# Study guide: an antibody Fv against a nucleotidyltransferase

The target is a nucleotidyltransferase from Verrucomicrobiaceae, possibly one domain of it: MSKRELVRLHREAILEAARSLGAERIRLFGSVARGDDDDHSDVDFIVKMHPEMDVFDLVDLKDRLQTILGCPVDVLTEHPWMRERLRLAIEEAAVEP

The starting design is an antibody Fv with heavy (HC) and light (LC) variable domains, each numbered sequentially: VH: QVQLVQSGAEVKKPGSSVKVSCKASGGSFSDSTISWVRQAPGQGLEWMGRILPSYGKTNYAQKFQGRVTITADKSTSTAYMELSSLRSEDTAVYYCARRLLGDPDSSESRTYWGQGTLVTVSS VL: DIQMTQSPSSVSASVGDRVTITCRASQGIYSFLAWYQQTPGKAPKLLIYAASYLASGVPSRFSGSGSGTDFTLTISSLQPEDFATYYCQQKGSLSLTFGPGTKVDIK

The predicted pose of the binder on its target:
Amino acid sequence: MSKRELVRLHREAILEAARSLGAERIRLFGSVARGDDDDHSDVDFIVKMHPEMDVFDLVDLKDRLQTILGCPVDVLTEHPWMRERLRLAIEEAAVEP
Amino acid sequence: QVQLVQSGAEVKKPGSSVKVSCKASGGSFSDSTISWVRQAPGQGLEWMGRILPSYGKTNYAQKFQGRVTITADKSTSTAYMELSSLRSEDTAVYYCARRLLGDPDSSESRTYWGQGTLVTVSS
Amino acid sequence: DIQMTQSPSSVSASVGDRVTITCRASQGIYSFLAWYQQTPGKAPKLLIYAASYLASGVPSRFSGSGSGTDFTLTISSLQPEDFATYYCQQKGSLSLTFGPGTKVDIK
């Protein structure tokens, strides 16, 4: 099963995990989103955090997503201090789970 | 209507333990983080640790590692902080604090504090 | 643990004054910083979260700025109810740390 198919299978669990920790939005990006992934690729998510979220919330979300998917996951954040170039690149490439 | 109510003041002897309770009402207990903060008389705030009740995950400040145990009982919506091997310098007001997230459209702060519990350690 | 410092340790000020308090982290914490106000005998009250976001019910005379290691809390026009101790807290590591506090006293 491809990692994109694995994400689709668990879409509701992913969205609920993000919402329960206060994330405003969660999207898939990186090689899995583009369809370039191999067996060694992490599943990359970009999360729009509620301003009150902290580093514990990111660690907890990463752990939950890894449990849901059964594979390595990376979580990046959208935040107000993010460099504009990075933000635009994410908006171009990110997709809904 | 979110409220945190802590157990009453305690007087303890050196070498004993204390267990302070923090009962939460309002919002989903499992979707919140409970932290414990203490303040010695005339001193600043000191973070002790936290628990995520949904699966009991804890983190402790290094200073308290080995002496503090934070637990949660989901059936009663109550968090507990136990501090062992008490010494006079542990005399402080102990606060629980709860952070709730779950409405990304709200700008309202979702951090709430208990009323504090004075623990006095003396012979 | 990330060490936090605050400056000044205390300040004497009059109603109407602009008060500026700084907080410095020993390591970068992005904008994972909160400011709290505490009056004697009461639990702390959240003023600012994520370095610059005003908590609900907090007057607009309070503002926060900064990122990385250097942060500032500003009270644009001090009011009688603002005489209190102010604490920063970093939330950028798995061991949250408070600053030592800044006491704002009536002059």

Every structure and every verdict on binding here is computed; nothing was measured.

## The CDR-L2 and CDR-H2 loops

Problem, round 1: The parent, meaning the best design so far, is the starting design. In CDR-L2, LC Tyr53 lies against the target's Pro51 and Pro80. What does the mutation LC Tyr53→Arg do?

Solution: It is a poorer predicted binder, so the parent stays. The model does not settle on a position for Arg53. A likely reason is that a charged, flexible chain replaces an aromatic ring that suits the two prolines.

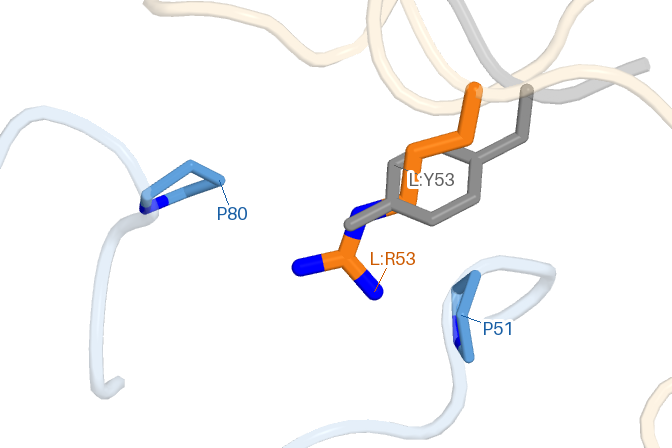
Close-up of LC Tyr53→Arg, with the old side chain gray, the new one orange, and the target's Pro51 and Pro80 blue. These views use one predicted model apiece and draw its polar contacts as dashes; a bond that most other predictions lack is treated as absent in the text.

Problem, round 2: In CDR-H2, HC Asn59 rests on the target's Phe56. What follows from HC Asn59→Gly, which removes the side chain?

Solution: Predicted binding is about unchanged, and the parent is kept. Gly59 only grazes Phe56, and HC Trp47 and LC Leu96 lose that residue too. HC Arg50 trades its salt bridge with the target's Asp60 for one with Asp54, while LC Phe32 gains Val55 and LC Leu94 gains Val59. These gains may offset the losses.

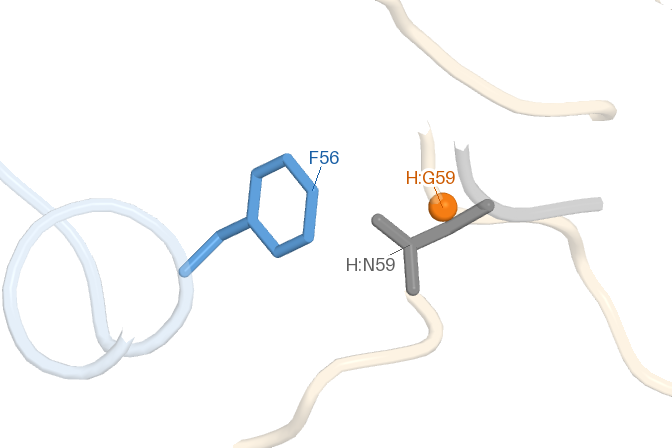
Close-up of HC Asn59→Gly, with the target's Phe56.

Problem, round 3: HC Ser54, also in CDR-H2, makes only slight contact with the target's Arg64. Does HC Ser54→Thr, one methyl group larger, matter?

Solution: It ranks level with the parent, which stays. Thr54 has no reliable modelled position. With so little contact at stake, a small change probably has little to disturb.

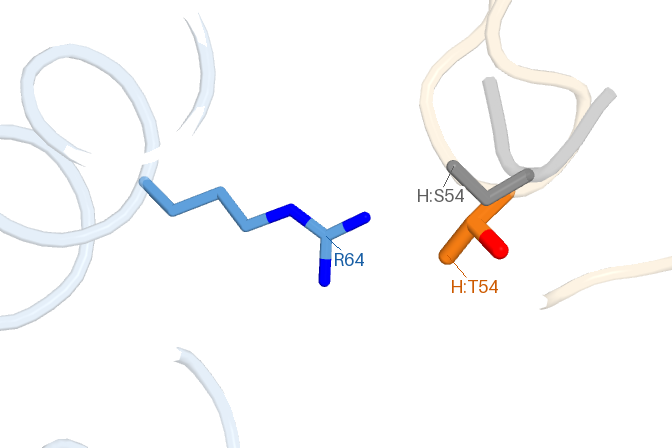
Close-up of HC Ser54→Thr, with the target's Arg64.

## The CDR-H3 loop

Problem, round 4: HC Arg110 hydrogen-bonds to the target's Glu52 through its own backbone. What happens with HC Arg110→Lys?

Solution: The change is computed to be neutral, and the parent stands. Lys110 keeps the same backbone hydrogen bond, which does not depend on the side chain; the positive charge is also kept.

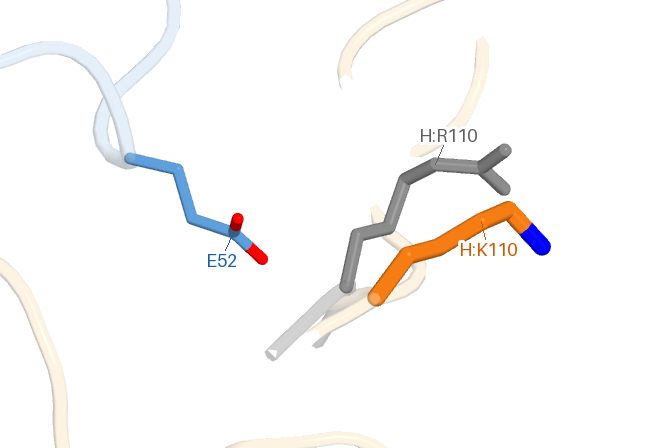
Close-up of HC Arg110→Lys, with the target's Glu52.

Problem, round 5: HC Pro104 sits against the target's Glu24. How does HC Pro104→Ala, a smaller residue, compare?

Solution: It is neither a better nor a poorer predicted binder, so the parent remains. Ala104 still touches Glu24, which suggests that this contact does not need the proline ring.

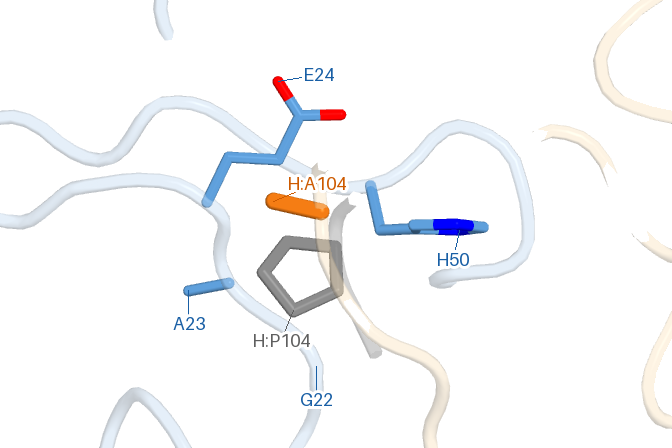
Close-up of HC Pro104→Ala, with the target's Gly22, Ala23, Glu24 and His50.

Problem, round 6: The side chain of HC Arg99 hydrogen-bonds to the backbone of the target's Glu52 and forms a salt bridge with Asp57. Can histidine stand in, as HC Arg99→His?

Solution: This mutation is predicted to weaken binding, and the parent is retained. His99 is not placed with confidence. Histidine is shorter and largely uncharged at neutral pH, so it probably replaces arginine poorly beside an acidic residue.

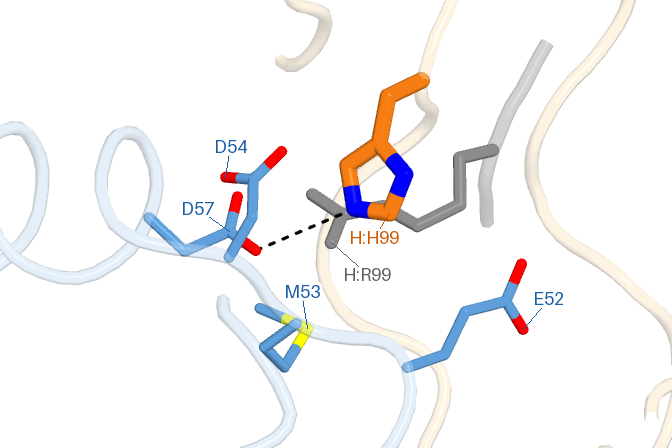
Close-up of HC Arg99→His, with the target's Glu52, Met53, Asp54 and Asp57.

Problem, round 7: The backbone of HC Ser106 hydrogen-bonds to the target's His50. What is the effect of HC Ser106→Thr?

Solution: No real difference is predicted, and the parent continues. The pose of Thr106 is uncertain, so the fate of the hydrogen bond is unclear. Since the original contact comes from the backbone, a modest side-chain change may cost little.

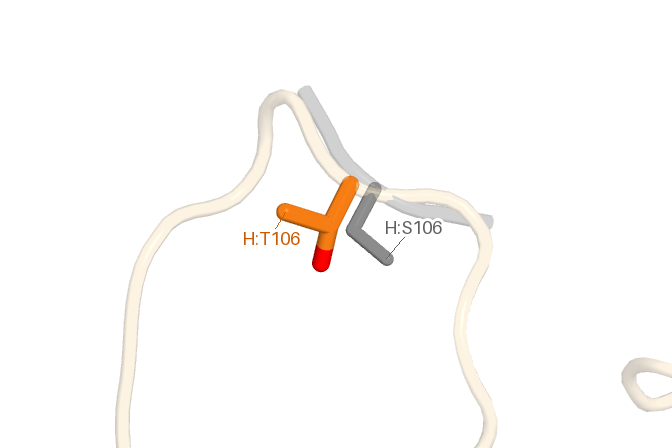
Close-up of HC Ser106→Thr, the variant laid onto the earlier design's pose, with no target residue close enough to be drawn.

Problem, round 8: HC Arg99 returns, with the same contacts to the target's Glu52 and Asp57. What does HC Arg99→Ala do?

Solution: It ranks worse, and the parent is unchanged. Ala99 has no confident placement. Alanine can supply neither the charge nor the side-chain hydrogen bond, which plausibly explains the loss.

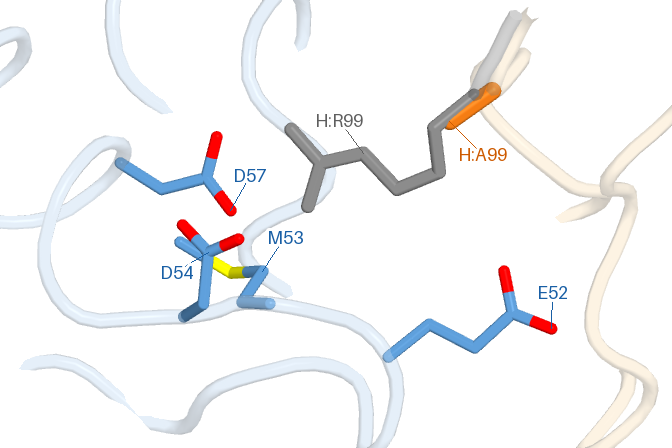
Close-up of HC Arg99→Ala, the variant laid onto the earlier design's pose, with the target's Glu52, Met53, Asp54 and Asp57.

## CDR-H2 again, then the loops around the center

Problem, round 9: HC Pro53, in CDR-H2, has no lasting contact with the target. Can HC Pro53→Leu change anything?

Solution: It is predicted to strengthen binding by a large margin and becomes the new parent. Leu53 makes no lasting contact either. Elsewhere, HC Tyr55 now lies against the target's Leu21, HC Arg99 gains a salt bridge with Asp54, and HC Arg110 reaches His50. In exchange, HC Arg99 loses its hydrogen bond to the backbone of Glu52, and LC Phe32 leaves Met49. The benefit is presumably indirect; the contacts do not show how it arises.

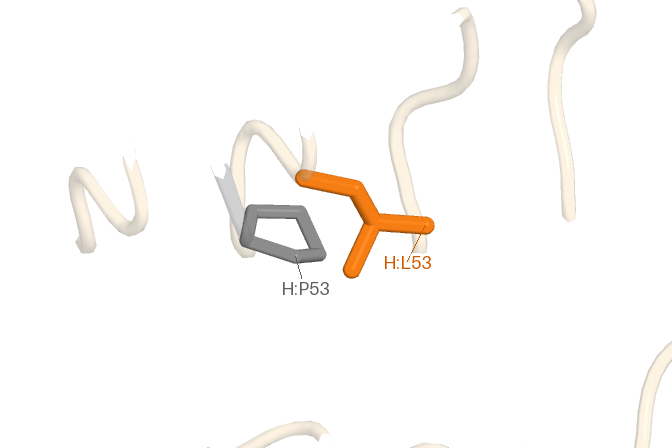
Close-up of HC Pro53→Leu, with no target residue close enough to be drawn.

Problem, round 10: In CDR-L3, LC Gly92 comes only just within reach of the target's Val55. What happens when LC Gly92→Met adds a long hydrophobic side chain?

Solution: It is a far poorer predicted binder, so the parent with HC Leu53 stays. Met92 finds no dependable position. The added bulk probably does not fit where glycine had no side chain.

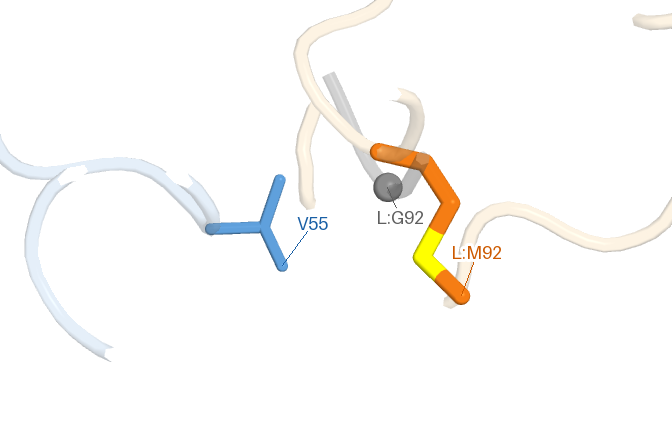
Close-up of LC Gly92→Met, with the target's Val55.

Problem, round 11: HC Gly102, in CDR-H3, lightly touches the target's Gly22. What is the result of HC Gly102→Asp?

Solution: The mutation is computed to be strongly unfavorable, and the parent holds. Asp102 is not confidently placed. It brings both bulk and negative charge to a spot that had neither, and either could be to blame.

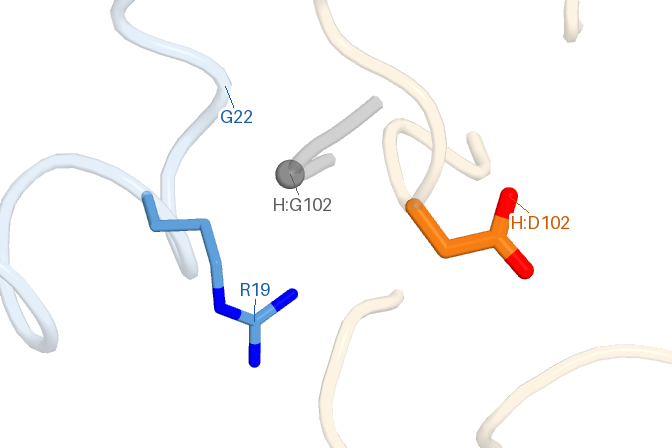
Close-up of HC Gly102→Asp, with the target's Arg19 and Gly22.

Problem, round 12: LC Leu96, in CDR-L3, rests on the target's Phe56. Does LC Leu96→Phe suit that surface?

Solution: Yes, it is a better predicted binder and becomes the parent, alongside HC Leu53. Phe96 keeps Phe56 and adds Asp54. HC Arg99 regains its hydrogen bond to the backbone of Glu52 and also lies against that residue; LC Phe32 reaches Asp54, while LC Leu94 loses Val55. The larger aromatic side chain probably covers Phe56 well.

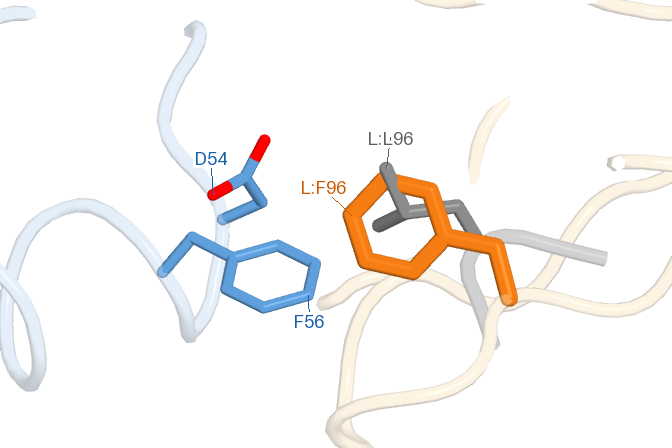
Close-up of LC Leu96→Phe, with the target's Asp54 and Phe56.

## The LC framework and the surrounding loops

Problem, round 13: LC Tyr49, a framework residue, sits against the target's His50, Pro51 and Glu52. What does LC Tyr49→Asp do?

Solution: It is predicted to impair binding severely, and the parent is kept. Asp49 has no trustworthy pose. The mutation removes an aromatic ring and puts a negative charge near Glu52, a likely poor match.

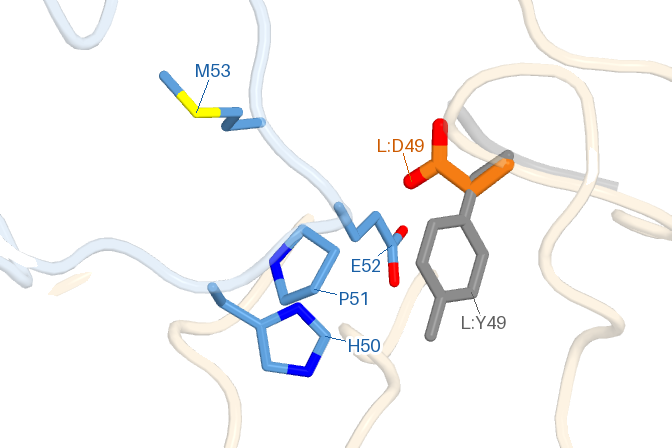
Close-up of LC Tyr49→Asp, the variant laid onto the earlier design's pose, with the target's His50, Pro51, Glu52 and Met53.

Problem, round 14: HC Asn59 still rests on the target's Phe56. Would an aromatic ring, HC Asn59→Tyr, do better there?

Solution: It ranks far worse, so the parent stays. Tyr59 does touch Phe56, but its neighbors shift. HC Arg50 swaps its salt bridge from Asp60 to Asp54, HC Leu52 leaves Leu21 and Asp60 for Phe56, and HC Ser54 gains a hydrogen bond to Asp60. Because glycine was tolerated here in the starting design, tyrosine's size is the likelier problem than the loss of asparagine.

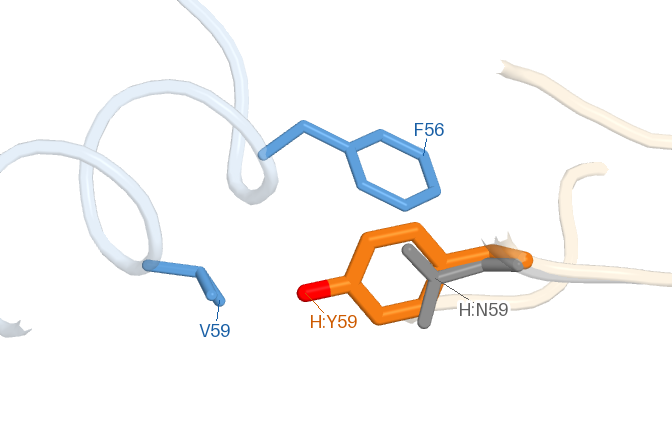
Close-up of HC Asn59→Tyr, the old binder laid onto the new pose, with the target's Phe56 and Val59.

Problem, round 15: HC Thr111, in CDR-H3, hydrogen-bonds to the target's Glu52. Can another polar residue, HC Thr111→Gln, replace it?

Solution: Binding is predicted to weaken, and the parent remains. Gln111 keeps no lasting contact, and the backbone hydrogen bond from HC Arg110 to Glu52 is lost as well, though LC Ala50 gains Pro51. Glutamine is polar but longer, and probably fits less well.

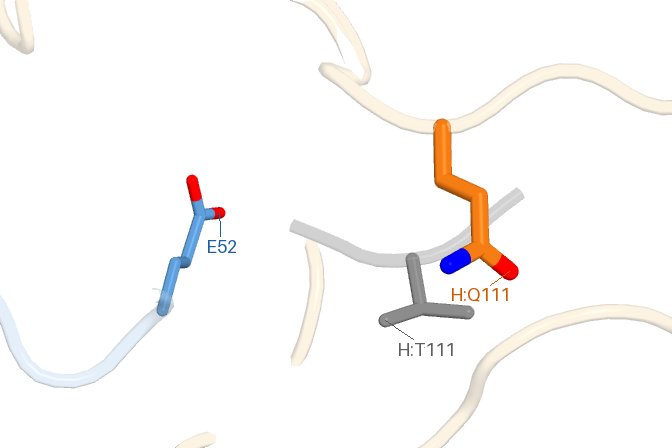
Close-up of HC Thr111→Gln, with the target's Glu52.

Problem, round 16: LC Tyr53 lies against the target's Pro51 and Pro80. What if LC Tyr53→Phe removes only the hydroxyl?

Solution: The two designs are computed to be equivalent, and the parent stays. Phe53 keeps Pro51 but not Pro80, while HC Asp31 gains a salt bridge with the target's Arg19. The aromatic ring seems to matter more than the hydroxyl.

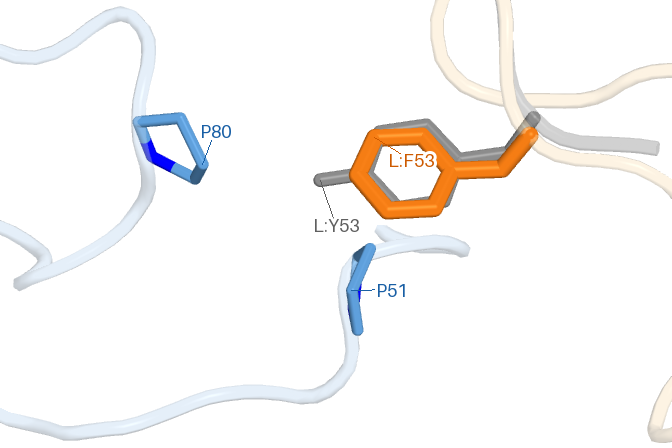
Close-up of LC Tyr53→Phe, with the target's Pro51 and Pro80.

Problem, round 17: HC Pro104 now touches the target's Glu24, Lys48 and Met49. What does the much larger HC Pro104→Tyr bring?

Solution: Nothing measurable in the ranking changes, and the parent is kept. Tyr104 turns to His50 instead. HC Asp31 gains a salt bridge with Arg19, but HC Arg110 loses its backbone hydrogen bond to Glu52 and LC Tyr49 loses His50. Gains and losses may roughly cancel.

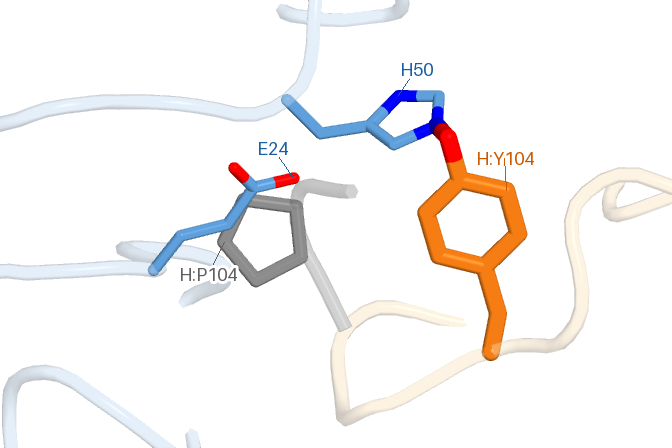
Close-up of HC Pro104→Tyr, the old binder laid onto the new pose, with the target's Glu24 and His50.

## The best design and what this target wants

The overall best carries HC Pro53→Leu/LC Leu96→Phe. It ranks far better than the start, with moderate confidence in its modelled interface: VH: QVQLVQSGAEVKKPGSSVKVSCKASGGSFSDSTISWVRQAPGQGLEWMGRILLSYGKTNYAQKFQGRVTITADKSTSTAYMELSSLRSEDTAVYYCARRLLGDPDSSESRTYWGQGTLVTVSS VL: DIQMTQSPSSVSASVGDRVTITCRASQGIYSFLAWYQQTPGKAPKLLIYAASYLASGVPSRFSGSGSGTDFTLTISSLQPEDFATYYCQQKGSLSFTFGPGTKVDIK

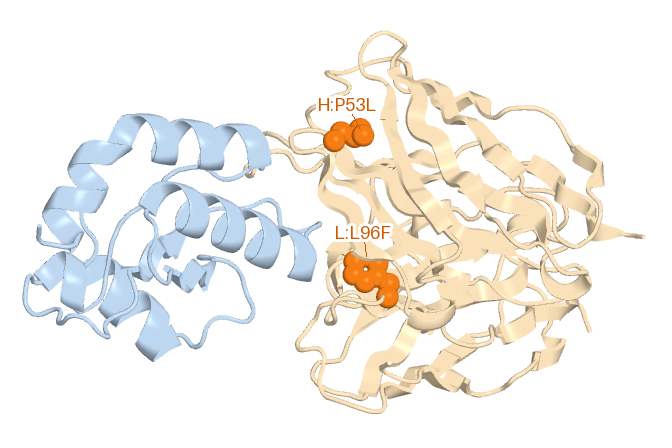
The whole final complex, target pale blue and binder pale orange, with the side chains that differ from the start as orange spheres.

The predictions favor a long, positively charged side chain at HC 99, facing the target's Glu52, Asp54 and Asp57; histidine and alanine both fall short. HC Arg50 and HC Lys57 also meet acidic residues, Asp60 and Asp63 among them, but were never varied.

Aromatic rings suit the LC side. Position 53 needs a ring against the prolines, with or without a hydroxyl, and not arginine. Position 96 favors phenylalanine over leucine against Phe56. Position 49 favors tyrosine over aspartate.

Rings are not welcome everywhere: HC 59 accepts asparagine or glycine but not tyrosine. LC 92 and HC 102 are best left as glycine, judging by one substitution each, and HC 111 prefers threonine to glutamine.

HC 53 favors leucine over proline, for reasons the contacts leave open. HC 104 tolerates varied side chains, and HC 54, 106 and 110 tolerate the close relatives tried. Above all, avoid losing the positive charge at HC 99, adding acid at LC 49 or HC 102, and forcing bulk into LC 92 or HC 59.